Designing a minibinder against a CARD domain-containing protein

A protein surface that mixes hydrocarbon side chains with positive charges and an exposed loop sets a binder two tasks: to cover the nonpolar parts, and to compensate any polar group it takes away from water. The site considered here, on a CARD domain-containing protein from Patella caerulea, is such a surface. Structures and outcomes alike are computed, with every effect resting on how a predicted interface is rated rather than on measurement.

The target sequence is: MAEPLNPGNLLKHVVILTKHSGCLRTTLADQIESVARNLHERFVVKDYQLEDILEKAKSKPEDGVSHLIDIMKRSQEHFDEFIQCLNDMGYTGLVEKLTGMYMY

The starting binder, 85 residues long, is: SEEEIEKIIEEYTEKAYESFKREVKKIFKKAGLDDKEKEEEFVQVFNKNFVKNVKELDTEEEIKSFIKGSILVYIDKVKEYVKSQ

This is the structural model for those sequences.
Amino acid sequence: MAEPLNPGNLLKHVVILTKHSGCLRTTLADQIESVARNLHERFVVKDYQLEDILEKAKSKPEDGVSHLIDIMKRSQEHFDEFIQCLNDMGYTGLVEKLTGMYMY
Amino acid sequence: SEEEIEKIIEEYTEKAYESFKREVKKIFKKAGLDDKEKEEEFVQVFNKNFVKNVKELDTEEEIKSFIKGSILVYIDKVKEYVKSQ
Repeated sequence: MAEPLNPGNLLKHVVILTKHSGCLRTTLADQIESVARNLHERFVVKDYQLEDILEKAKSKPEDGVSHLIDIMKRSQEHFDEFIQCLNDMGYTGLVEKLTGMYMY
Repeated sequence: SEEEIEKIIEEYTEKAYESFKREVKKIFKKAGLDDKEKEEEFVQVFNKNFVKNVKELDTEEEIKSFIKGSILVYIDKVKEYVKSQ
């Protein structure tokens, strides 16, 4: 198994999501349903994950965002598409924070 | 303070290392694998990656959250490995 021997890249998305969880929660809360449905259309989140996000968001939208963040932490293979989706939806300032922080 | 967060990083890095090591041993034992060299390889790769990335965190809450997320990422890799054996 060669992939575990490339240590620099496997946890970068987890660090990024951890550092920016507050910003993600506040920025995406008002549009969490639209964000989650867009990610579902791109196959970034599965049917049951979409349902869980929307259920948590019913009582408190930021909790829906928190659940989305947890999903993305374990979905390294989908992190780039998550970023692309946010950018396509116009969250360009947020995307710059997420990708610019990663360069250092 | 910077000194406080550096001390917290050191303490939690050791805790994360020991926690992951215990999980790897448990997974190998459950799968019937007796390969101490590979167990140690997973542990060392995890630790190196963890140490490199945890330095970018600024609060104890971030460090705790990162520990949980990073262990789960590597546990998934260990499980895929043992399944392929």

The binder presents its second and third helices and the loop between them. These face the target's loop from Leu5 to Leu10, a helical stretch bearing Leu11, Lys12, Val14, Val15, Thr18 and Lys19, and the target's Lys73 and Arg74. Each round makes one mutation in the incumbent, the best design so far, and is judged against it.

The first round, D76A in the binder's third helix, ranks worse. Asp76 forms a salt bridge with the target's Arg74, and alanine has no charge to offer in its place. Losing the ion pair is a plausible cause, although the mutant yields no reliable model of the complex. Aspartate stays.

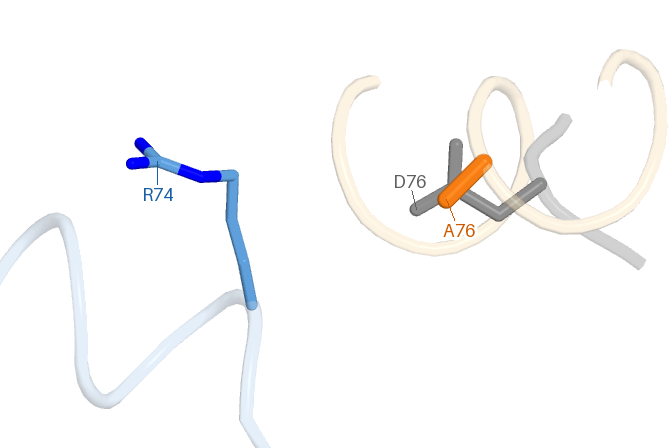
The D76A mutation beside the target's Arg74, with the old side chain in gray, the new one in orange and target residues in blue. Throughout, dashed lines are the polar contacts of just the one model drawn; only those that persist from model to model count as bonds in the text.

V73Q, also in the third helix, is predicted to diminish binding greatly. The binder's Val73 rests against the target's Leu11, a nonpolar pairing that a longer, polar glutamine would probably disrupt. This remains an inference, because the mutant cannot be placed on the target with confidence. Valine is retained.

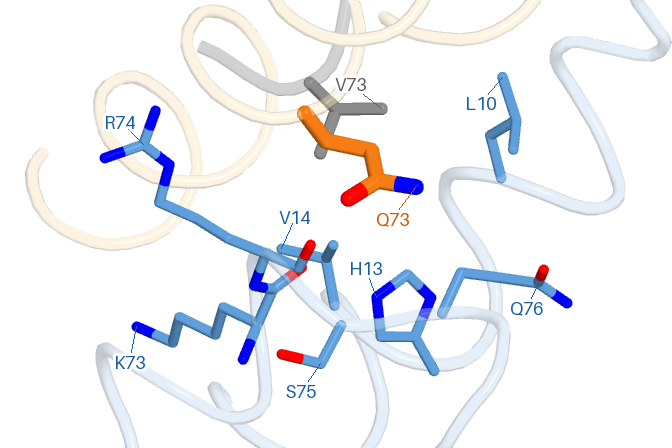
V73Q shown with target residues including Leu10, Val14, Lys73 and Arg74.

With K48Y, in the second helix, the ranking is essentially unchanged. Neither lysine nor tyrosine keeps up a contact with the target, so the aromatic ring appears to have nothing to work on. The incumbent stands.

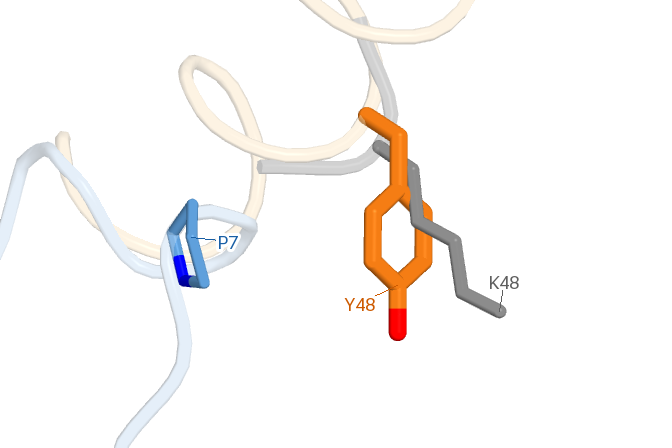
K48Y shown with the target's Pro7.

The neighboring mutation N49E is predicted to boost binding. The binder's Asn49 lies against the target's Leu11, whereas the longer glutamate brushes Pro7, Gly8, Asn9 and Leu11, where the target's loop runs into a helix. The start of a helix often welcomes a negative charge, but such light contacts do not themselves explain the gain. The mutant becomes the incumbent.

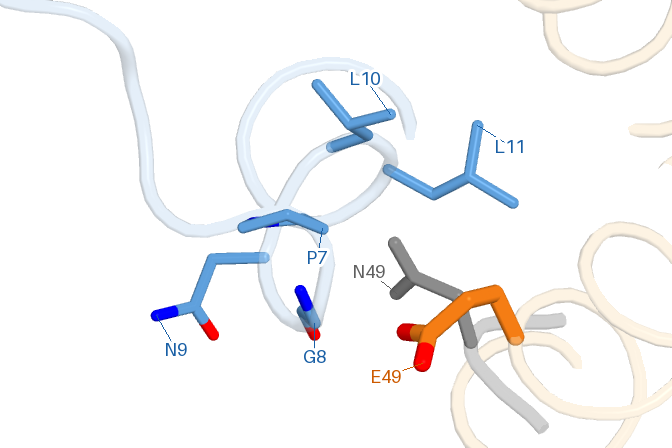
N49E shown with the target's segment from Pro7 to Leu11.

E41R, earlier in the second helix, is predicted to be harmless but brings no benefit. The binder's Glu41 has no persistent partner on the target, and arginine only grazes the target's Asn6. Charge seems to matter little at this outlying position, and the mutation is set aside.

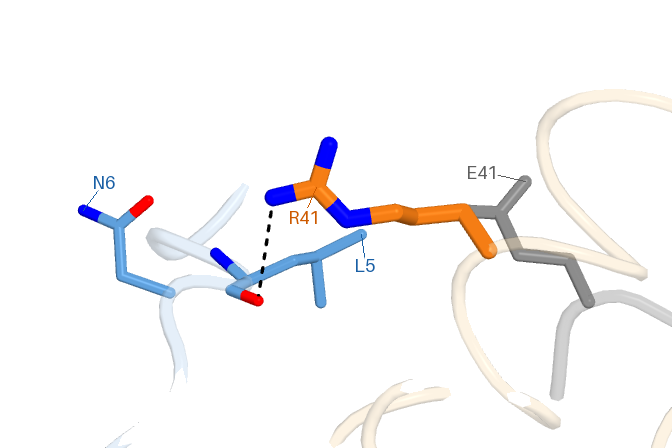
E41R shown with the target's Leu5 and Asn6.

The modelled interface deteriorates sharply with F66L in the third helix. The binder's Phe66 spans the target's Leu11, Val14 and Val15, while leucine reaches only Val14. The binder's Glu56 also loses its contact with Val15. Leucine is hydrophobic too, so the likely shortfall is in size and shape: the broad ring covers a patch that the smaller side chain cannot. Phenylalanine remains.

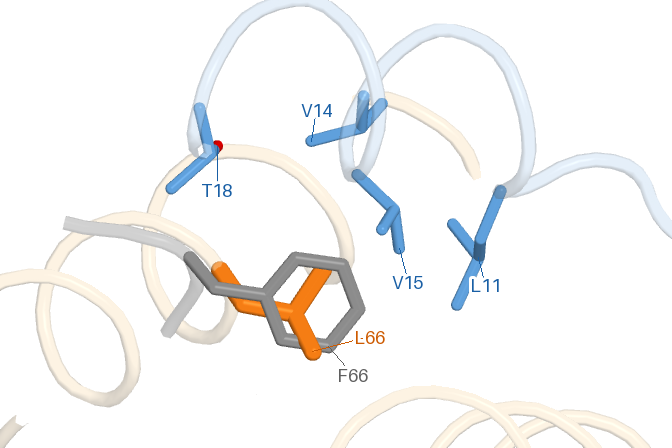
F66L shown with the target's Leu11, Val14, Val15 and Thr18.

The same exchange in the second helix, F50L, ranks about level with the incumbent. Both side chains make only glancing contact with the target's Leu11. The binder's Glu41 settles against the target's Leu5, and Glu49 against Leu11, without a net advantage, so the mutation is not kept. A phenylalanine at the margin appears easier to replace than one spread across the target.

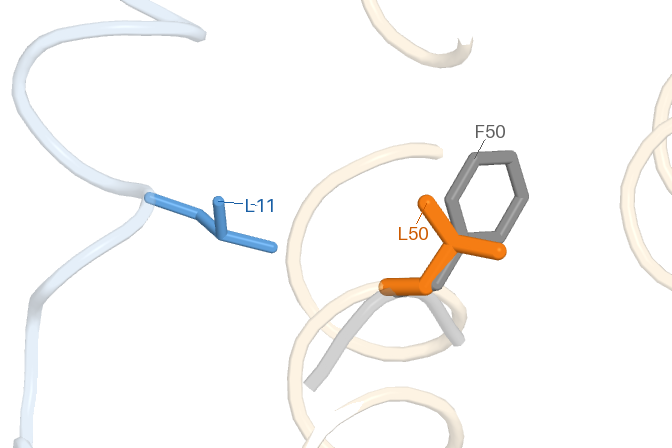
F50L shown with the target's Leu11.

L57Q, in the loop between the binder's second and third helices, ranks far worse. Leu57 lies along the target's Lys19, whose side chain is hydrocarbon for most of its length, whereas glutamine contacts Thr18 instead. A polar amide is probably a poor substitute for this nonpolar cover, and leucine stays.

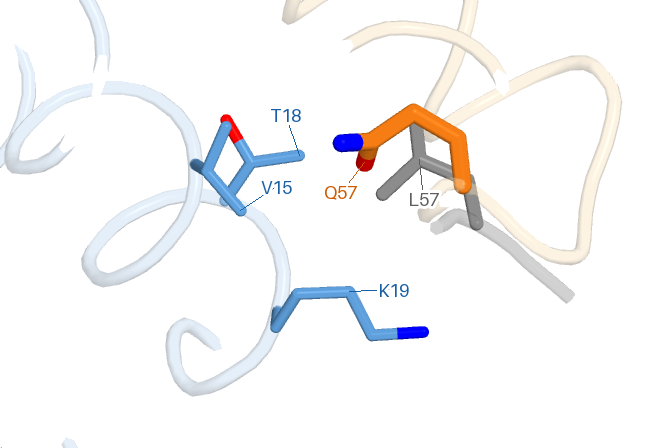
L57Q shown with the target's Val15, Thr18 and Lys19.

E62Q, in the third helix, is predicted to be helpful. The binder's Glu62 sits against the target's Thr18, and glutamine, similar in shape but uncharged, touches Thr18 and Lys19 only lightly. Elsewhere the binder's Glu49 gains contact with the target's Leu11 and Leu57 with Val15, while Asn53 loses Val15. The benefit may come from this resettling or from removing a charge that had no salt bridge to the target; the contacts do not decide the matter. Gln62 joins Glu49 in the incumbent.

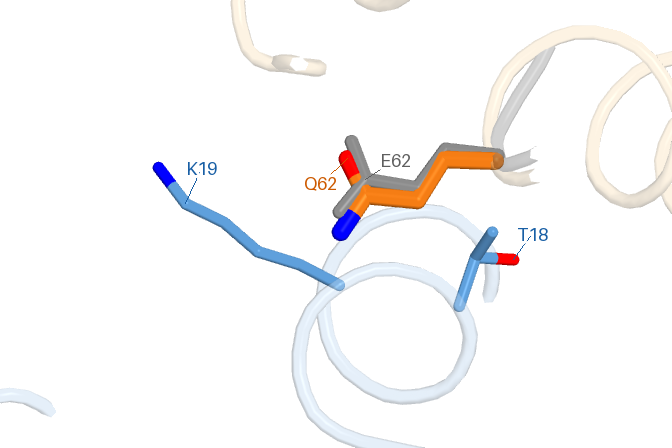
E62Q shown with the target's Thr18 and Lys19.

Back in the binder's loop, L57F is predicted to diminish binding. Phenylalanine keeps leucine's contacts with the target's Val15 and Lys19 and adds Thr18. The binder's Asn53 regains Val15 and its Glu56 forms a salt bridge with Lys19, but Glu49 and Asn53 both lose their hold on the target's Leu11. The bulkier ring may shift the binder, buying local contact at the expense of the fit further along. Leucine is kept.

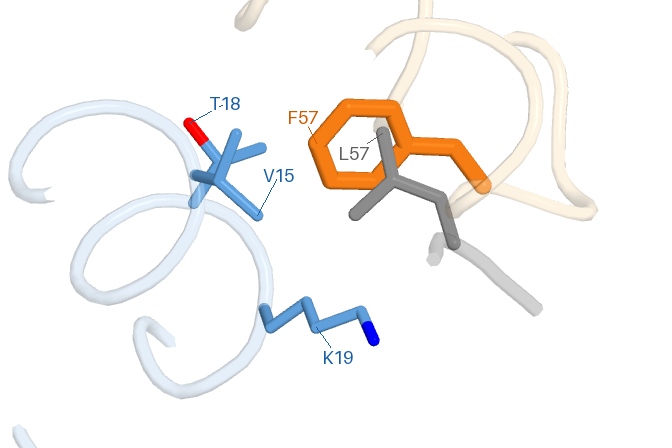
L57F shown with the target's Val15, Thr18 and Lys19.

With N53L, in the second helix, the modelled interface improves. Where the binder's Asn53 meets only the target's Leu11, leucine fits against Leu11, Lys12 and Val15, plausibly because it brings a nonpolar side chain to a largely nonpolar surface. A helical turn away, the binder's Glu49 gains contact with the target's Asn9 and Leu10 and a hydrogen bond to the Leu10 backbone. Leu53 is carried forward with Glu49 and Gln62.

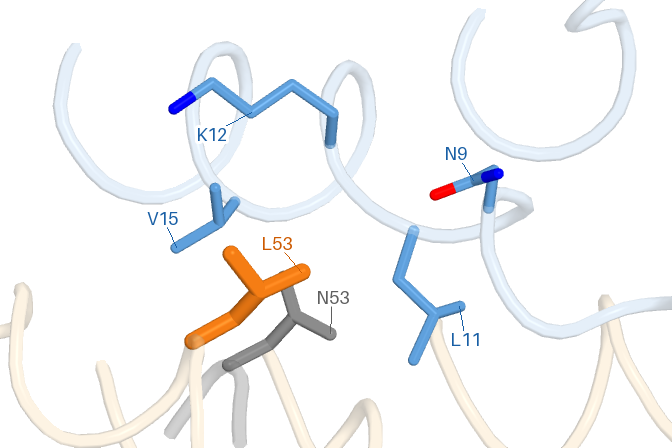
N53L shown with the target's Asn9, Leu11, Lys12 and Val15.

E49Q is predicted to be very harmful. In the incumbent, Glu49 nestles against the target from Gly8 to Leu11 and hydrogen bonds to the backbone of Leu10 and Leu11. Glutamine instead bonds to the backbone of Pro7 and touches Pro7 and Leu10. Backbone NH groups at the start of a helix lack partners within it, and a carboxylate can accept hydrogen bonds through both oxygens. Glutamate therefore seems to cap the target's helix in a way the neutral amide cannot, and it stays.

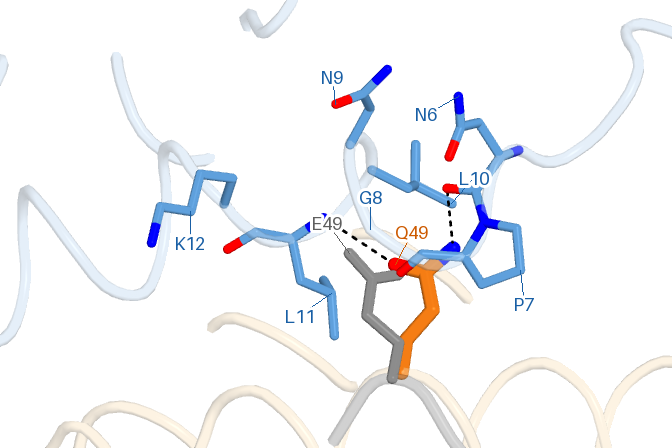
E49Q shown with the target's segment from Asn6 to Lys12.

D76W ranks worse than the incumbent. The binder's salt bridge to the target's Arg74 disappears, tryptophan finds no lasting contact, and the binder's Leu72 also parts from Arg74. An aromatic ring can stack on arginine, but this one does not. Since both a small and a large neutral replacement fall short, the charge is probably what counts, and Asp76 is retained.

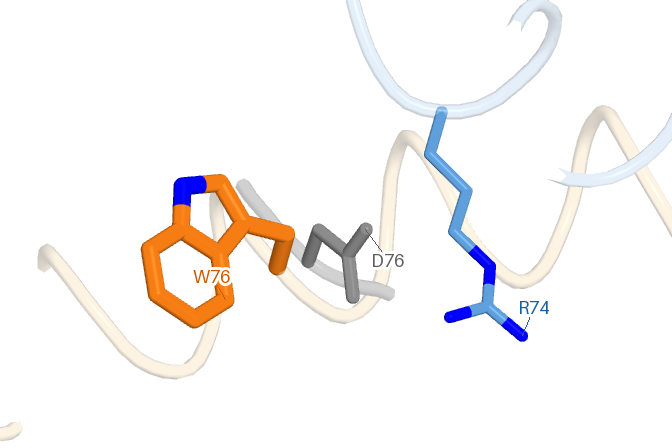
D76W shown with the target's Arg74.

L72D, a turn earlier in the third helix, leaves predicted binding about the same. Aspartate lies against the target's Arg74 as leucine does, without forming a salt bridge. Placing an acid near a base is evidently no guarantee of a gain, and the incumbent keeps leucine.

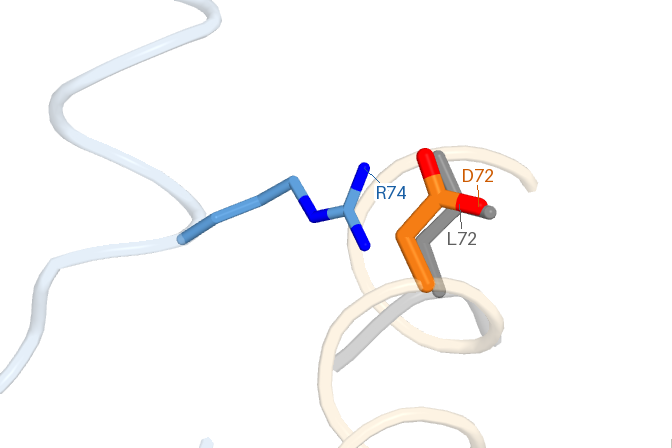
L72D shown with the target's Arg74.

L57Q, now tried with Gln62 and Leu53 present, again ranks far worse. The binder's Leu57 here covers the target's Val15, Thr18 and Lys19, of which glutamine keeps only Thr18. The binder's Leu53 loses the target's Lys12, and a new contact between Glu56 and Val15 does not make up the difference. The same result in two backgrounds strengthens the case for a nonpolar side chain, and leucine stays.

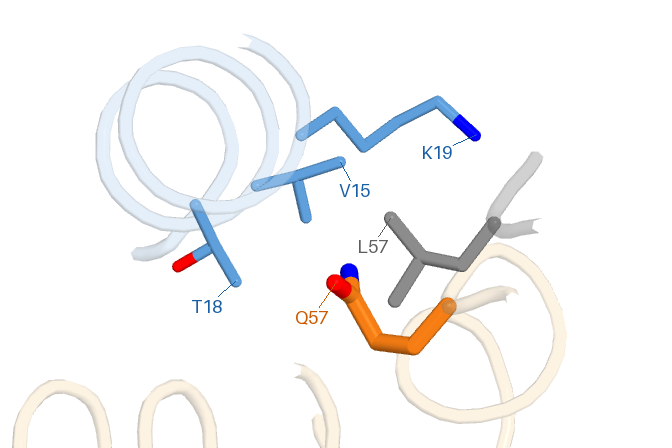
L57Q in the updated binder, shown with the target's Val15, Thr18 and Lys19.

E49M causes a large deterioration of the modelled interface. Methionine touches the target's Pro7, Gly8 and Leu11, but makes neither of glutamate's hydrogen bonds to the Leu10 and Leu11 backbone. Together with the asparagine and glutamine results, this suggests that the position needs a carboxylate, which nonpolar contact does not replace. Glu49 remains.

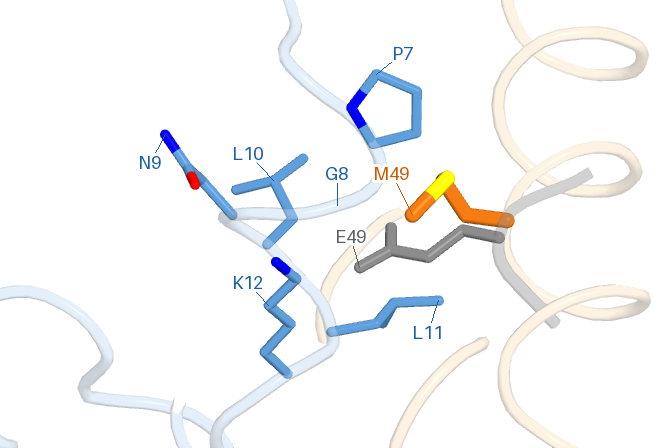
E49M shown with the target's segment from Pro7 to Lys12.

L53F makes no appreciable difference to the ranking. Phenylalanine meets the target's Leu11, Lys12 and Val15, just as leucine does. The position appears to reward nonpolar cover while tolerating some range of size, and Leu53 is kept.

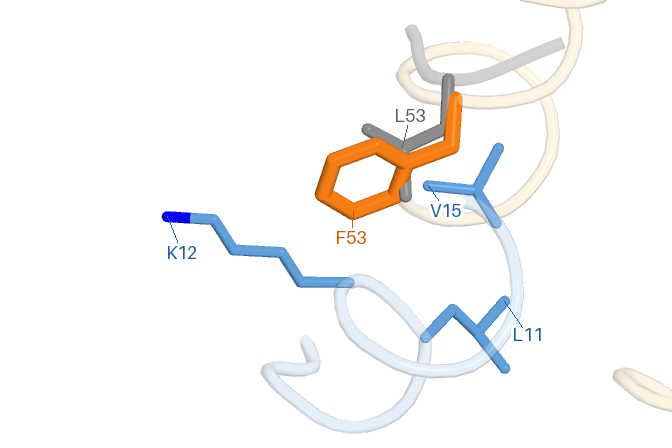
L53F shown with the target's Leu11, Lys12 and Val15.

The best design overall is N49E/N53L/E62Q, which ranks far better than the start and has a confidently predicted interface. Its sequence is: SEEEIEKIIEEYTEKAYESFKREVKKIFKKAGLDDKEKEEEFVQVFNKEFVKLVKELDTEEQIKSFIKGSILVYIDKVKEYVKSQ

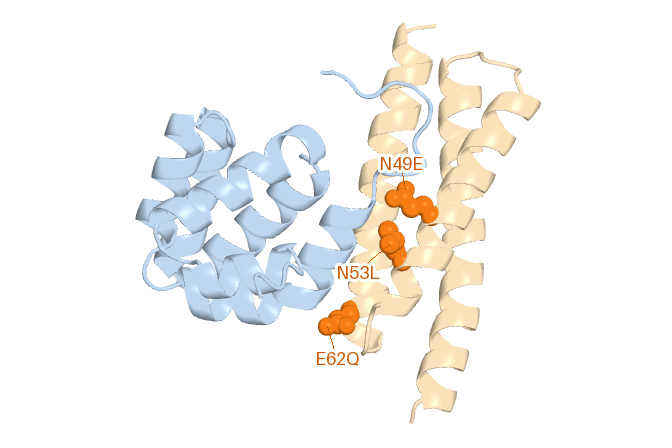
The whole final complex, with the target in pale blue, the binder in pale orange and the side chains changed by N49E/N53L/E62Q as orange spheres.

The predictions favor a binder that covers the target's Leu10, Leu11, Val14 and Val15 with well-fitted nonpolar side chains. That means phenylalanine at binder position 66, valine at 73, and leucine or phenylalanine at 53. In the loop, leucine at 57 is preferred to both a polar and a bulkier residue against the target's Val15, Thr18 and Lys19.

Around this patch, the predictions favor charges with specific partners: glutamate at binder position 49 for the backbone of the target's Leu10 and Leu11, and aspartate at 76 for the target's Arg74. Neutral glutamine is preferred to glutamate at 62, where in the final model it hydrogen bonds to the backbone of the target's Lys19. The binder's Glu56 and Asp58 form salt bridges with the target's Lys12 and Lys19 respectively, although no round tests them. The substitutions tried at binder positions 41, 48, 50 and 72 matter little. The changes to avoid, on these predictions, are removing the acid at 49 or 76, shrinking the ring at 66, and putting a polar side chain at 57 or 73.